Nanobody mutations against a Spirosoma PepSY-like protein

The target is a beta-lactamase-inhibitor-like, PepSY-like domain-containing protein from Spirosoma: MKTYVIVSALLLGATFTDGSAQSASTNRVPRTVKTAFTNTYATARQVKWDREGKDWEVSFTLNGEKKSALFNPDGQQIELETEISVAKLPQSVRSYMDGQKKPIAEAAEITDAMGKRYYEAESGGKDYLFTAEGKPVKKIGQ

The starting nanobody, numbered sequentially along its chain, is: QVQLVESGGGLVQVGGSLRLSCVVSGSSFVFNPVGWYRQAPGKRREMVADIEAFGSTDYAGSVKGRFTISRDNAKKTSYLQMNNVKPEDTGVYYCRLGSGDGYWGQGTQVTVSS

Modelled complex:
Amino acid sequence: MKTYVIVSALLLGATFTDGSAQSASTNRVPRTVKTAFTNTYATARQVKWDREGKDWEVSFTLNGEKKSALFNPDGQQIELETEISVAKLPQSVRSYMDGQKKPIAEAAEITDAMGKRYYEAESGGKDYLFTAEGKPVKKIGQ
Amino acid sequence: QVQLVESGGGLVQVGGSLRLSCVVSGSSFVFNPVGWYRQAPGKRREMVADIEAFGSTDYAGSVKGRFTISRDNAKKTSYLQMNNVKPEDTGVYYCRLGSGDGYWGQGTQVTVSS
Repeated sequence: MKTYVIVSALLLGATFTDGSAQSASTNRVPRTVKTAFTNTYATARQVKWDREGKDWEVSFTLNGEKKSALFNPDGQQIELETEISVAKLPQSVRSYMDGQKKPIAEAAEITDAMGKRYYEAESGGKDYLFTAEGKPVKKIGQ
Repeated sequence: QVQLVESGGGLVQVGGSLRLSCVVSGSSFVFNPVGWYRQAPGKRREMVADIEAFGSTDYAGSVKGRFTISRDNAKKTSYLQMNNVKPEDTGVYYCRLGSGDGYWGQGTQVTVSS
């Protein structure tokens, strides 16, 4: 089984607040990655690019939702993360966190390159990951 | 490069059934909603059904209860099952991947005959 090490901290530091840095980062993004992004997320707003190792992370707003996507240098999308309200987490996830006495401050839905869905709940500055069925996992792809 | 290919159109009798397929090439399928739209001659393209990446669906009022949208992420394919078809269902059916302008297929003709 391949373990995917995907940075779930996109929600904790997902957006640049510096407009100048965003413009410079956009100019350095490979054309193949920019084209893949604009063709897929054409109406995205508040677009901010970051380097993630060899990959490219883009944070954006689409239809009122805060999102981030990860692309490899060839323009293939690897991951999508969407911020959601805590109320939209599955009840199994909310019940698990409540049973652990960990109040949820932020929540996200994550889709990996194979189309598997995960949920992330943030409590006390730490991220907790779950499968779509609500089972705790340590990493995306387990 | 993302490409979409619709198939399964053709002639169908009023009250009959037809299943359309939209096969998508490229890695973007699993991350994005799929929409089905149709265009009758002389009319604007209109939404028929939409399915989110994780399966939530929405339908135009004119097709609710008769059409069903689905998706198969492993096959990168969306299906539109059309039941109890009516003459007003005649048109070219297109699939779309993504939001906004998105990616579009070339369309498949559905003709409902009496």

Every structure and binding outcome here comes from computation rather than experiment.

Step 1. S27N alters the binder's CDR1, while G102P and Y103R alter CDR3. The starting design has no reliable pose, so the old residues have no known partners. The variant shows reduced predicted binding and also lacks a dependable pose, leaving no contacts to explain the drop.

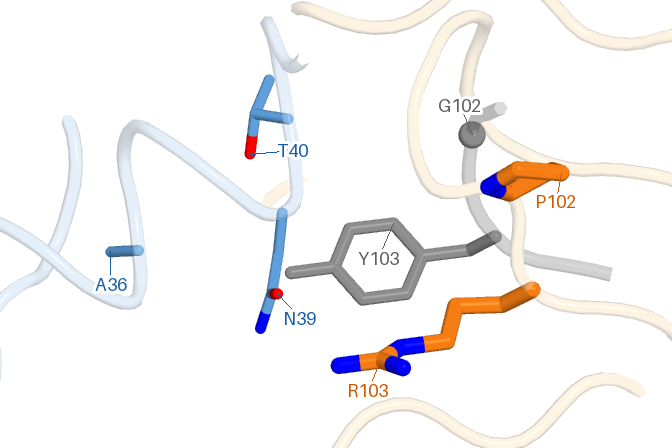
Y103R and G102P near target Ala36, Asn39 and Thr40, with old side chains gray, new ones orange and target residues blue. Here and below, any dashes link polar atoms that lie close in one sampled model; some don't hold up in repeat predictions, and the text doesn't count them.

Step 2. N32S in CDR1 joins S99F and G100S in CDR3, again replacing residues without known contacts. With these in place, predicted binding is weaker than for the starting design. The placement remains uncertain, so the cause is unclear.

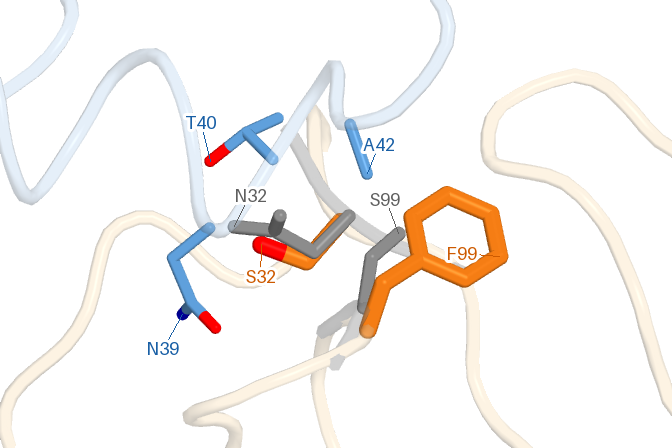
S99F and N32S near target Asn39, Thr40 and Ala42, with the old binder overlaid on the new pose.

Step 3. S27N and S99D replace two serines, neither with an established partner, by an amide and an acid. According to the prediction, they make the binder about as good at holding the target as before. No clear pose emerges, and the starting design remains the running best.

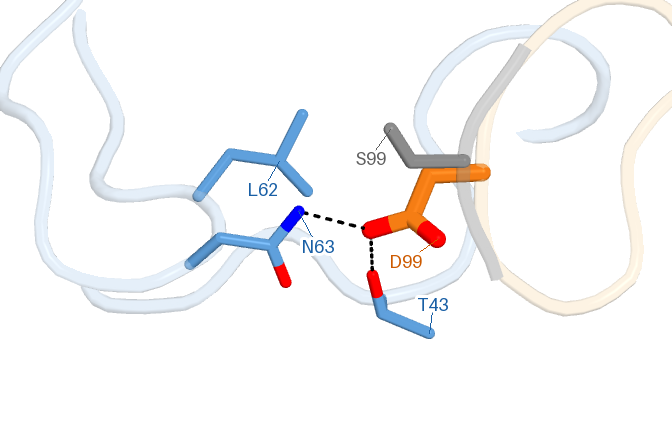
S99D near target Thr43, Leu62 and Asn63.

Step 4. A53P and F54W in CDR2 accompany S99I in CDR3, all at positions still without defined contacts. The variant shows greatly improved predicted binding and becomes the running best. A credible pose appears: Trp54 lies against the target's strand residues Glu109 and Arg117, Pro53 grazes Thr111 and Gly115, and Ile99 rests on Thr40 and Tyr41 at the end of a helix. Proline may stiffen CDR2 while the larger side chains cover two separate patches, though no mutation can be credited alone.

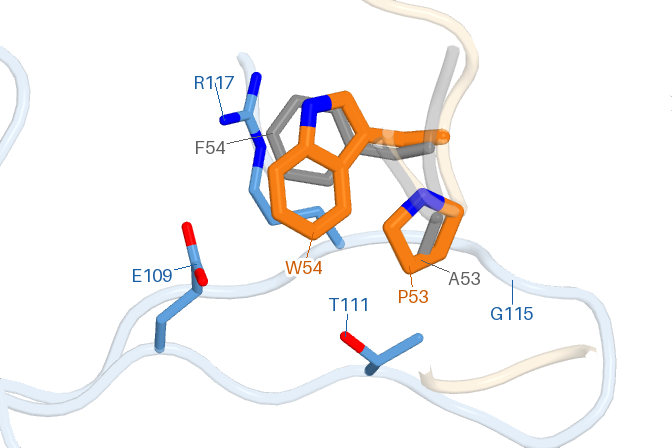
F54W and A53P beside target Glu109, Thr111, Gly115 and Arg117, with the old binder overlaid on the new pose.

Step 5. V34I enlarges a CDR1 residue that has no steady target contact. G100S replaces a CDR3 glycine whose backbone hydrogen-bonds to target Asn63. With both in place, predicted binding is weaker than for the running best. Ile34 makes no lasting contact either, while Ser100 packs and hydrogen-bonds with target Thr43 instead of Asn63. That may be a poor trade, or the loop may need glycine's flexibility.

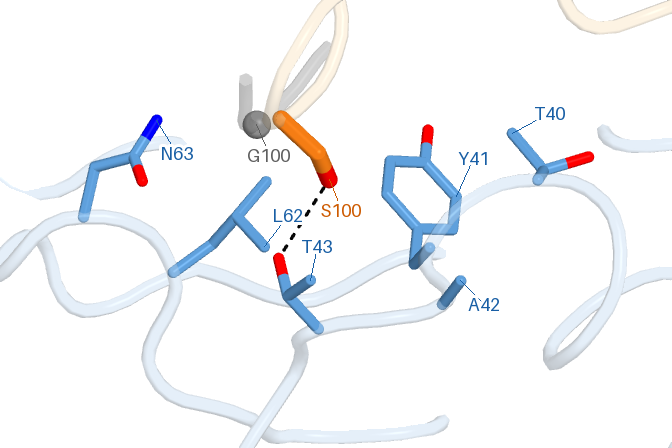
G100S near target Thr43, Leu62 and Asn63.

Step 6. S28V is tried with V34I and G100S. Binder Ser28 packs against target Thr40, Val34 has no stable partner, and Gly100 bonds to Asn63. According to the prediction, the trio makes the binder much worse at holding the target. Val28 still meets Thr40 and Ser100 again bonds to Thr43, but binder Ser27 loses its packing on target Gln76. Only S28V separates this from step 5, suggesting that a branched, nonpolar side chain at 28 disturbs CDR1.

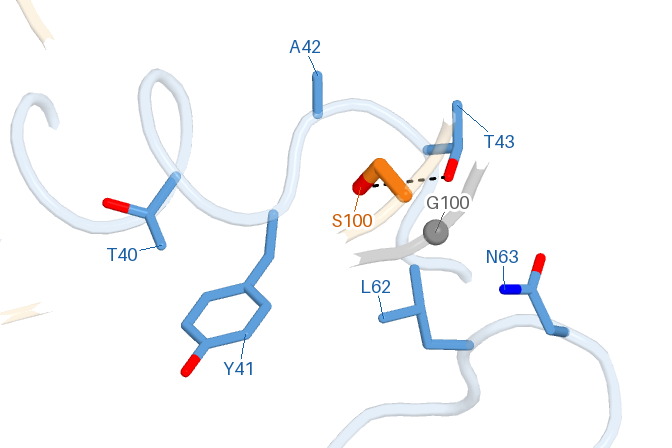
G100S beside target Thr40, Thr43 and Asn63.

Step 7. V30A trims a CDR1 valine that rests on the target's loop residues Ala113 and Met114. W54Y replaces the tryptophan lying on Glu109 and Arg117. The variant shows sharply reduced predicted binding. Ala30 only brushes the stretch from Thr111 to Gly115, and binder Ser28 leaves Thr40. Tyr54 keeps the old partners and adds packing and a hydrogen bond with Thr111. Lost nonpolar surface, at either position, probably outweighs that bond.

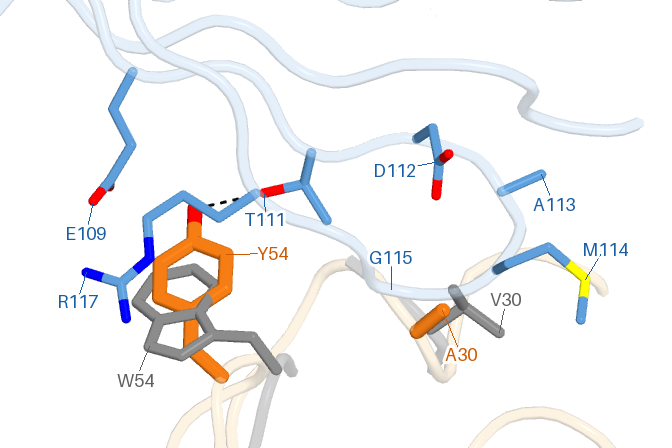
W54Y and V30A near target Glu109, Thr111, Ala113, Met114 and Arg117.

Step 8. S28V and G100S return without V34I, replacing the residues that touch target Thr40 and Asn63, respectively. With this pair in place, predicted binding is far weaker than for the running best. Ser100 now bonds to both Thr43 and Asn63, and Val28 stays on Thr40, yet binder Ser27 again slips off Gln76. Evidently the loss needs neither Ile34 nor a broken Asn63 bond, which strengthens the suspicion against Val28.

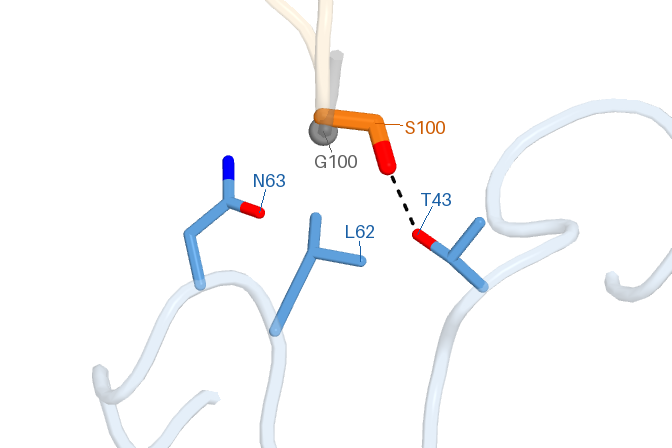
G100S with target Thr43, Leu62 and Asn63.

Step 9. S27E, V30D and Y103S change the binder's CDR1 and CDR3. Ser27 packs on target Gln76 and bonds to the Gln77 backbone, while Val30 covers Ala113 and Met114. Tyr103 leans on Thr40 and bonds to the backbone of Asn39 and Thr40. According to the prediction, these mutations make the binder far worse at holding the target. No reliable pose survives. Placing a charge against a nonpolar patch and removing the tyrosine ring are both plausible causes.

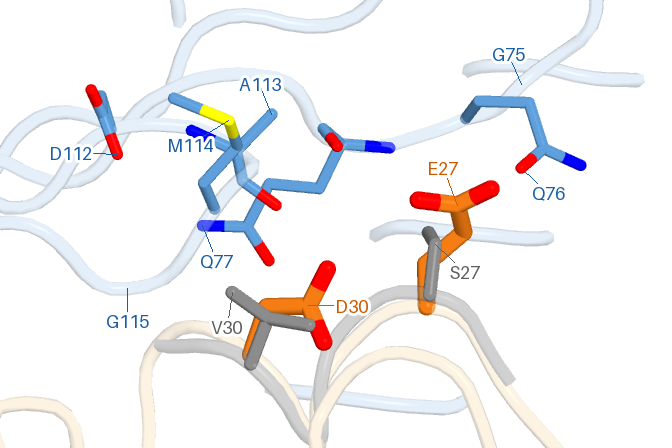
V30D and S27E near target Gln76, Gln77, Ala113 and Met114, with the variant overlaid on the earlier pose.

Step 10. S28V is paired with I99V. Both old residues pack on target Thr40, and Ile99 also reaches Tyr41. The variant shows greatly reduced predicted binding, and its placement becomes uncertain. Val28 has accompanied large losses before, making it the likelier cause, although this pair cannot separate the two.

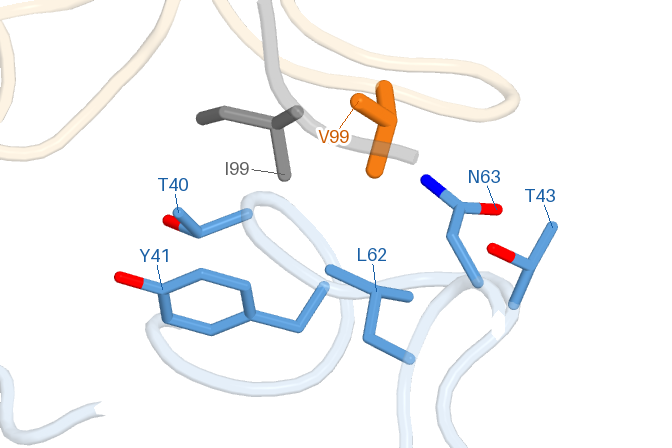
I99V near target Thr40, Tyr41 and Leu62.

Step 11. P53S, G100K and Y103R replace the proline skimming target Thr111 and Gly115, the glycine bonded to Asn63, and the tyrosine held against Asn39 and Thr40. With these in place, predicted binding is much weaker than for the running best. Ser53 remains peripheral, Lys100 merely grazes Asn63, and Arg103 packs and bonds with Asn39 but not Thr40. Binder Ser28 gains hydrogen bonds to Thr40 and Gln77. However, Val30 loses target Met114, Ile99 loses Tyr41, and framework Asn73 loses its bond to the Met114 backbone. The new polar contacts apparently cannot offset this wider loosening.

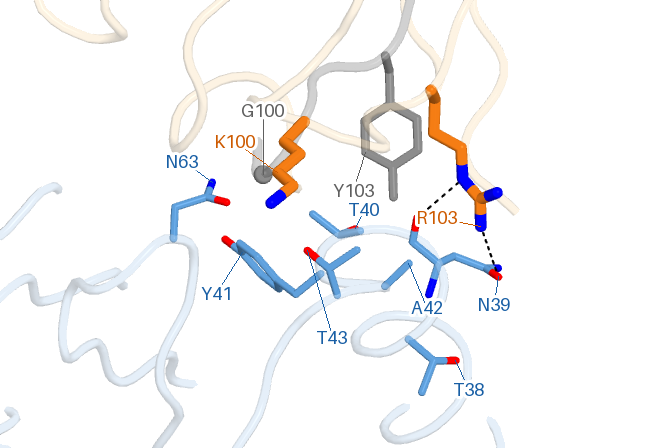
Y103R and G100K near target Asn39, Thr40 and Asn63.

Step 12. S28D, I99F and G100S replace binder residues touching target Thr40, Tyr41 and Asn63. According to the prediction, they make the binder much worse at holding the target. The pose is no longer trustworthy. Phenylalanine may be too bulky at 99, but the new charge at 28 or the loss of glycine could equally matter.

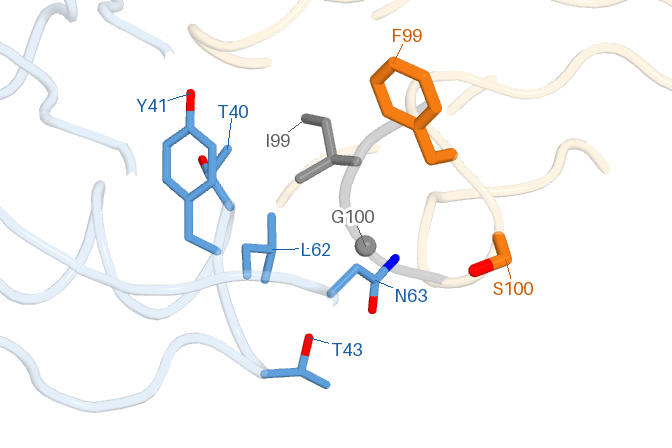
I99F and G100S near target Thr40, Tyr41 and Asn63, with the variant overlaid on the earlier pose.

Step 13. V34I and I99V combine a larger residue at a position without steady contact and a smaller one where the binder meets target Thr40 and Tyr41. The variant shows improved predicted binding and becomes the running best. Val99 keeps both partners, and Ile34 still has none. Elsewhere, binder Gln1 and Val2 gain backbone hydrogen bonds with target Asn39, and Ser28 bonds to Gln77. The pair may let the binder seat more closely. Both mutations appeared in earlier losses, so those probably depended on the mutations accompanying them.

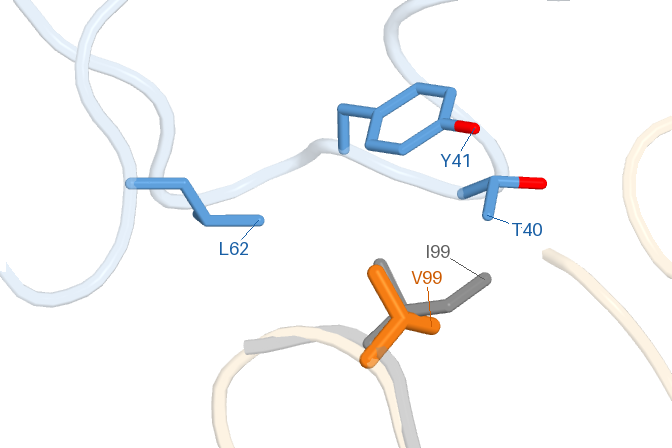
I99V beside target Thr40, Tyr41 and Leu62.

Step 14. F31R and N32Y in CDR1 join P53L in CDR2. Phe31 nestles among target Gln77, Ile78, Glu79, Leu80, Thr111, Asp112 and Ala113. Asn32 lightly touches Thr40 and Tyr41, as Pro53 does Thr111 and Gly115. With these mutations in place, predicted binding is far weaker than for the running best. No convincing pose remains. Exchanging a well-enclosed ring for a charged chain is the leading suspect, though the other enlargements could cause crowding.

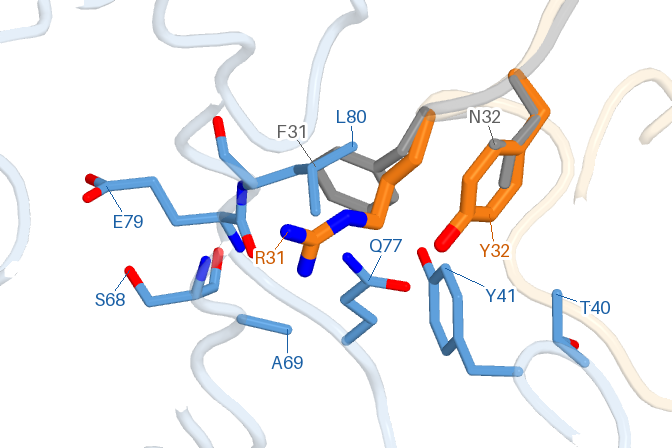
F31R and N32Y near target Thr40, Tyr41, Gln77, Glu79 and Leu80, with the variant overlaid on the earlier pose.

Step 15. V30R and W54F alter the valine on target Ala113 and Met114 and the tryptophan on Glu109 and Arg117, which also bonds backbone to backbone with Gly115. According to the prediction, they make the binder far worse at holding the target. The variant has no settled placement. Arginine likely suits the nonpolar patch poorly, and phenylalanine offers less surface than tryptophan.

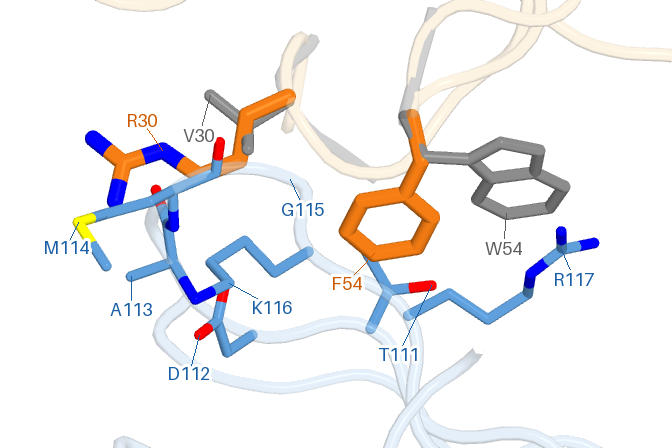
V30R and W54F near target Ala113, Met114, Gly115 and Arg117, with the variant overlaid on the earlier pose.

Step 16. W54F comes with V99S and G100L. Trp54 holds target Glu109, Gly115 and Arg117, Val99 packs on Thr40 and Tyr41, and Gly100 bonds to Asn63. The variant shows sharply reduced predicted binding. Phe54 rests on Thr111 and Arg117, without the Glu109 and Gly115 contacts, and neither Ser99 nor Leu100 has a steady partner. Binder Gln1 and Val2 lose their bonds to Asn39, although Tyr103 now packs there, and Val30 trades Ala113 for Gly115. Weakening CDR2 and CDR3 together probably shifts the whole binder.

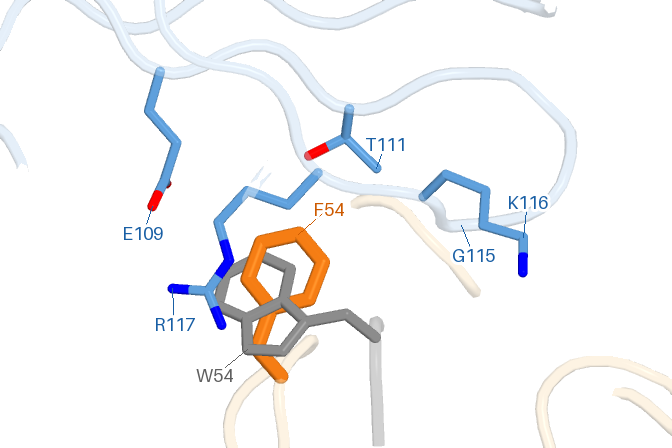
W54F near target Glu109, Thr111, Gly115 and Arg117.

Step 17. S27R and F31H replace the CDR1 serine against target Gln76 and Gln77 and the phenylalanine between the Ile78–Leu80 strand and Thr111–Ala113. With both in place, predicted binding is much weaker than for the running best. The pose again becomes unreliable. Histidine may be too polar for this pocket, or arginine too large for the serine's place.

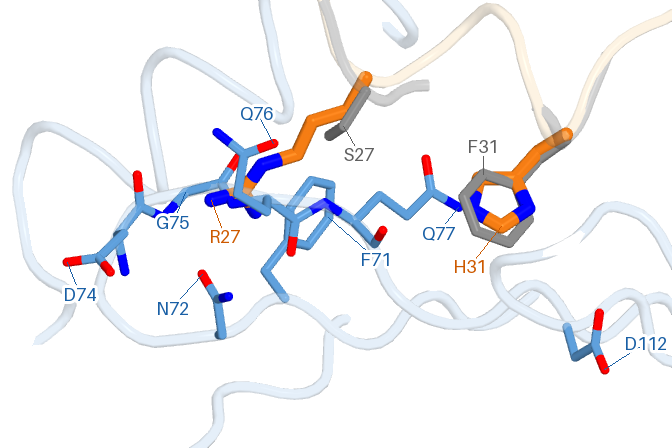
F31H and S27R near target Phe71, Gln76, Gln77 and Asp112, with the variant overlaid on the earlier pose.

The overall best is the design from step 13, carrying V34I, A53P, F54W and S99V relative to the start. It has a confidently modelled interface and far better predicted binding than the starting nanobody.

Its sequence is: QVQLVESGGGLVQVGGSLRLSCVVSGSSFVFNPIGWYRQAPGKRREMVADIEPWGSTDYAGSVKGRFTISRDNAKKTSYLQMNNVKPEDTGVYYCRLGVGDGYWGQGTQVTVSS

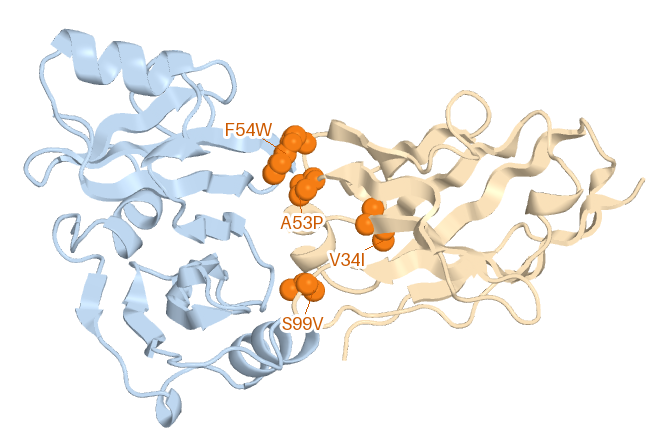
The final complex, with the target pale blue, the binder pale orange and side chains that differ from the start as orange spheres.

Against this target, the predictions favor nonpolar and aromatic anchors on the binder. Phe31 fits between the target's Gln77–Leu80 and Thr111–Ala113 stretches, Val30 covers Ala113 and Met114, and Trp54 spans Glu109 and Arg117, with Pro53 beside it. At the target's Thr40 and Tyr41, they favor a modest branched residue at binder position 99, best as valine paired with Ile34, and tyrosine at 103 against Thr40.

Around these anchors, they favor small residues: serines at 27 and 28 to bond with target Gln77, and glycine at 100 beside Asn63. The binder's framework adds hydrogen bonds, from Gln1 and Val2 to target Asn39 and from Asn73 to Met114.

The predictions disfavor valine at 28, charges at 27, 28, 30 or 31, smaller rings at 54, and replacing Gly100 or Tyr103. Because mutations came in groups, most of these warnings are inferences. Extra hydrogen bonds repeatedly fail to rescue predicted binding when existing packing is lost.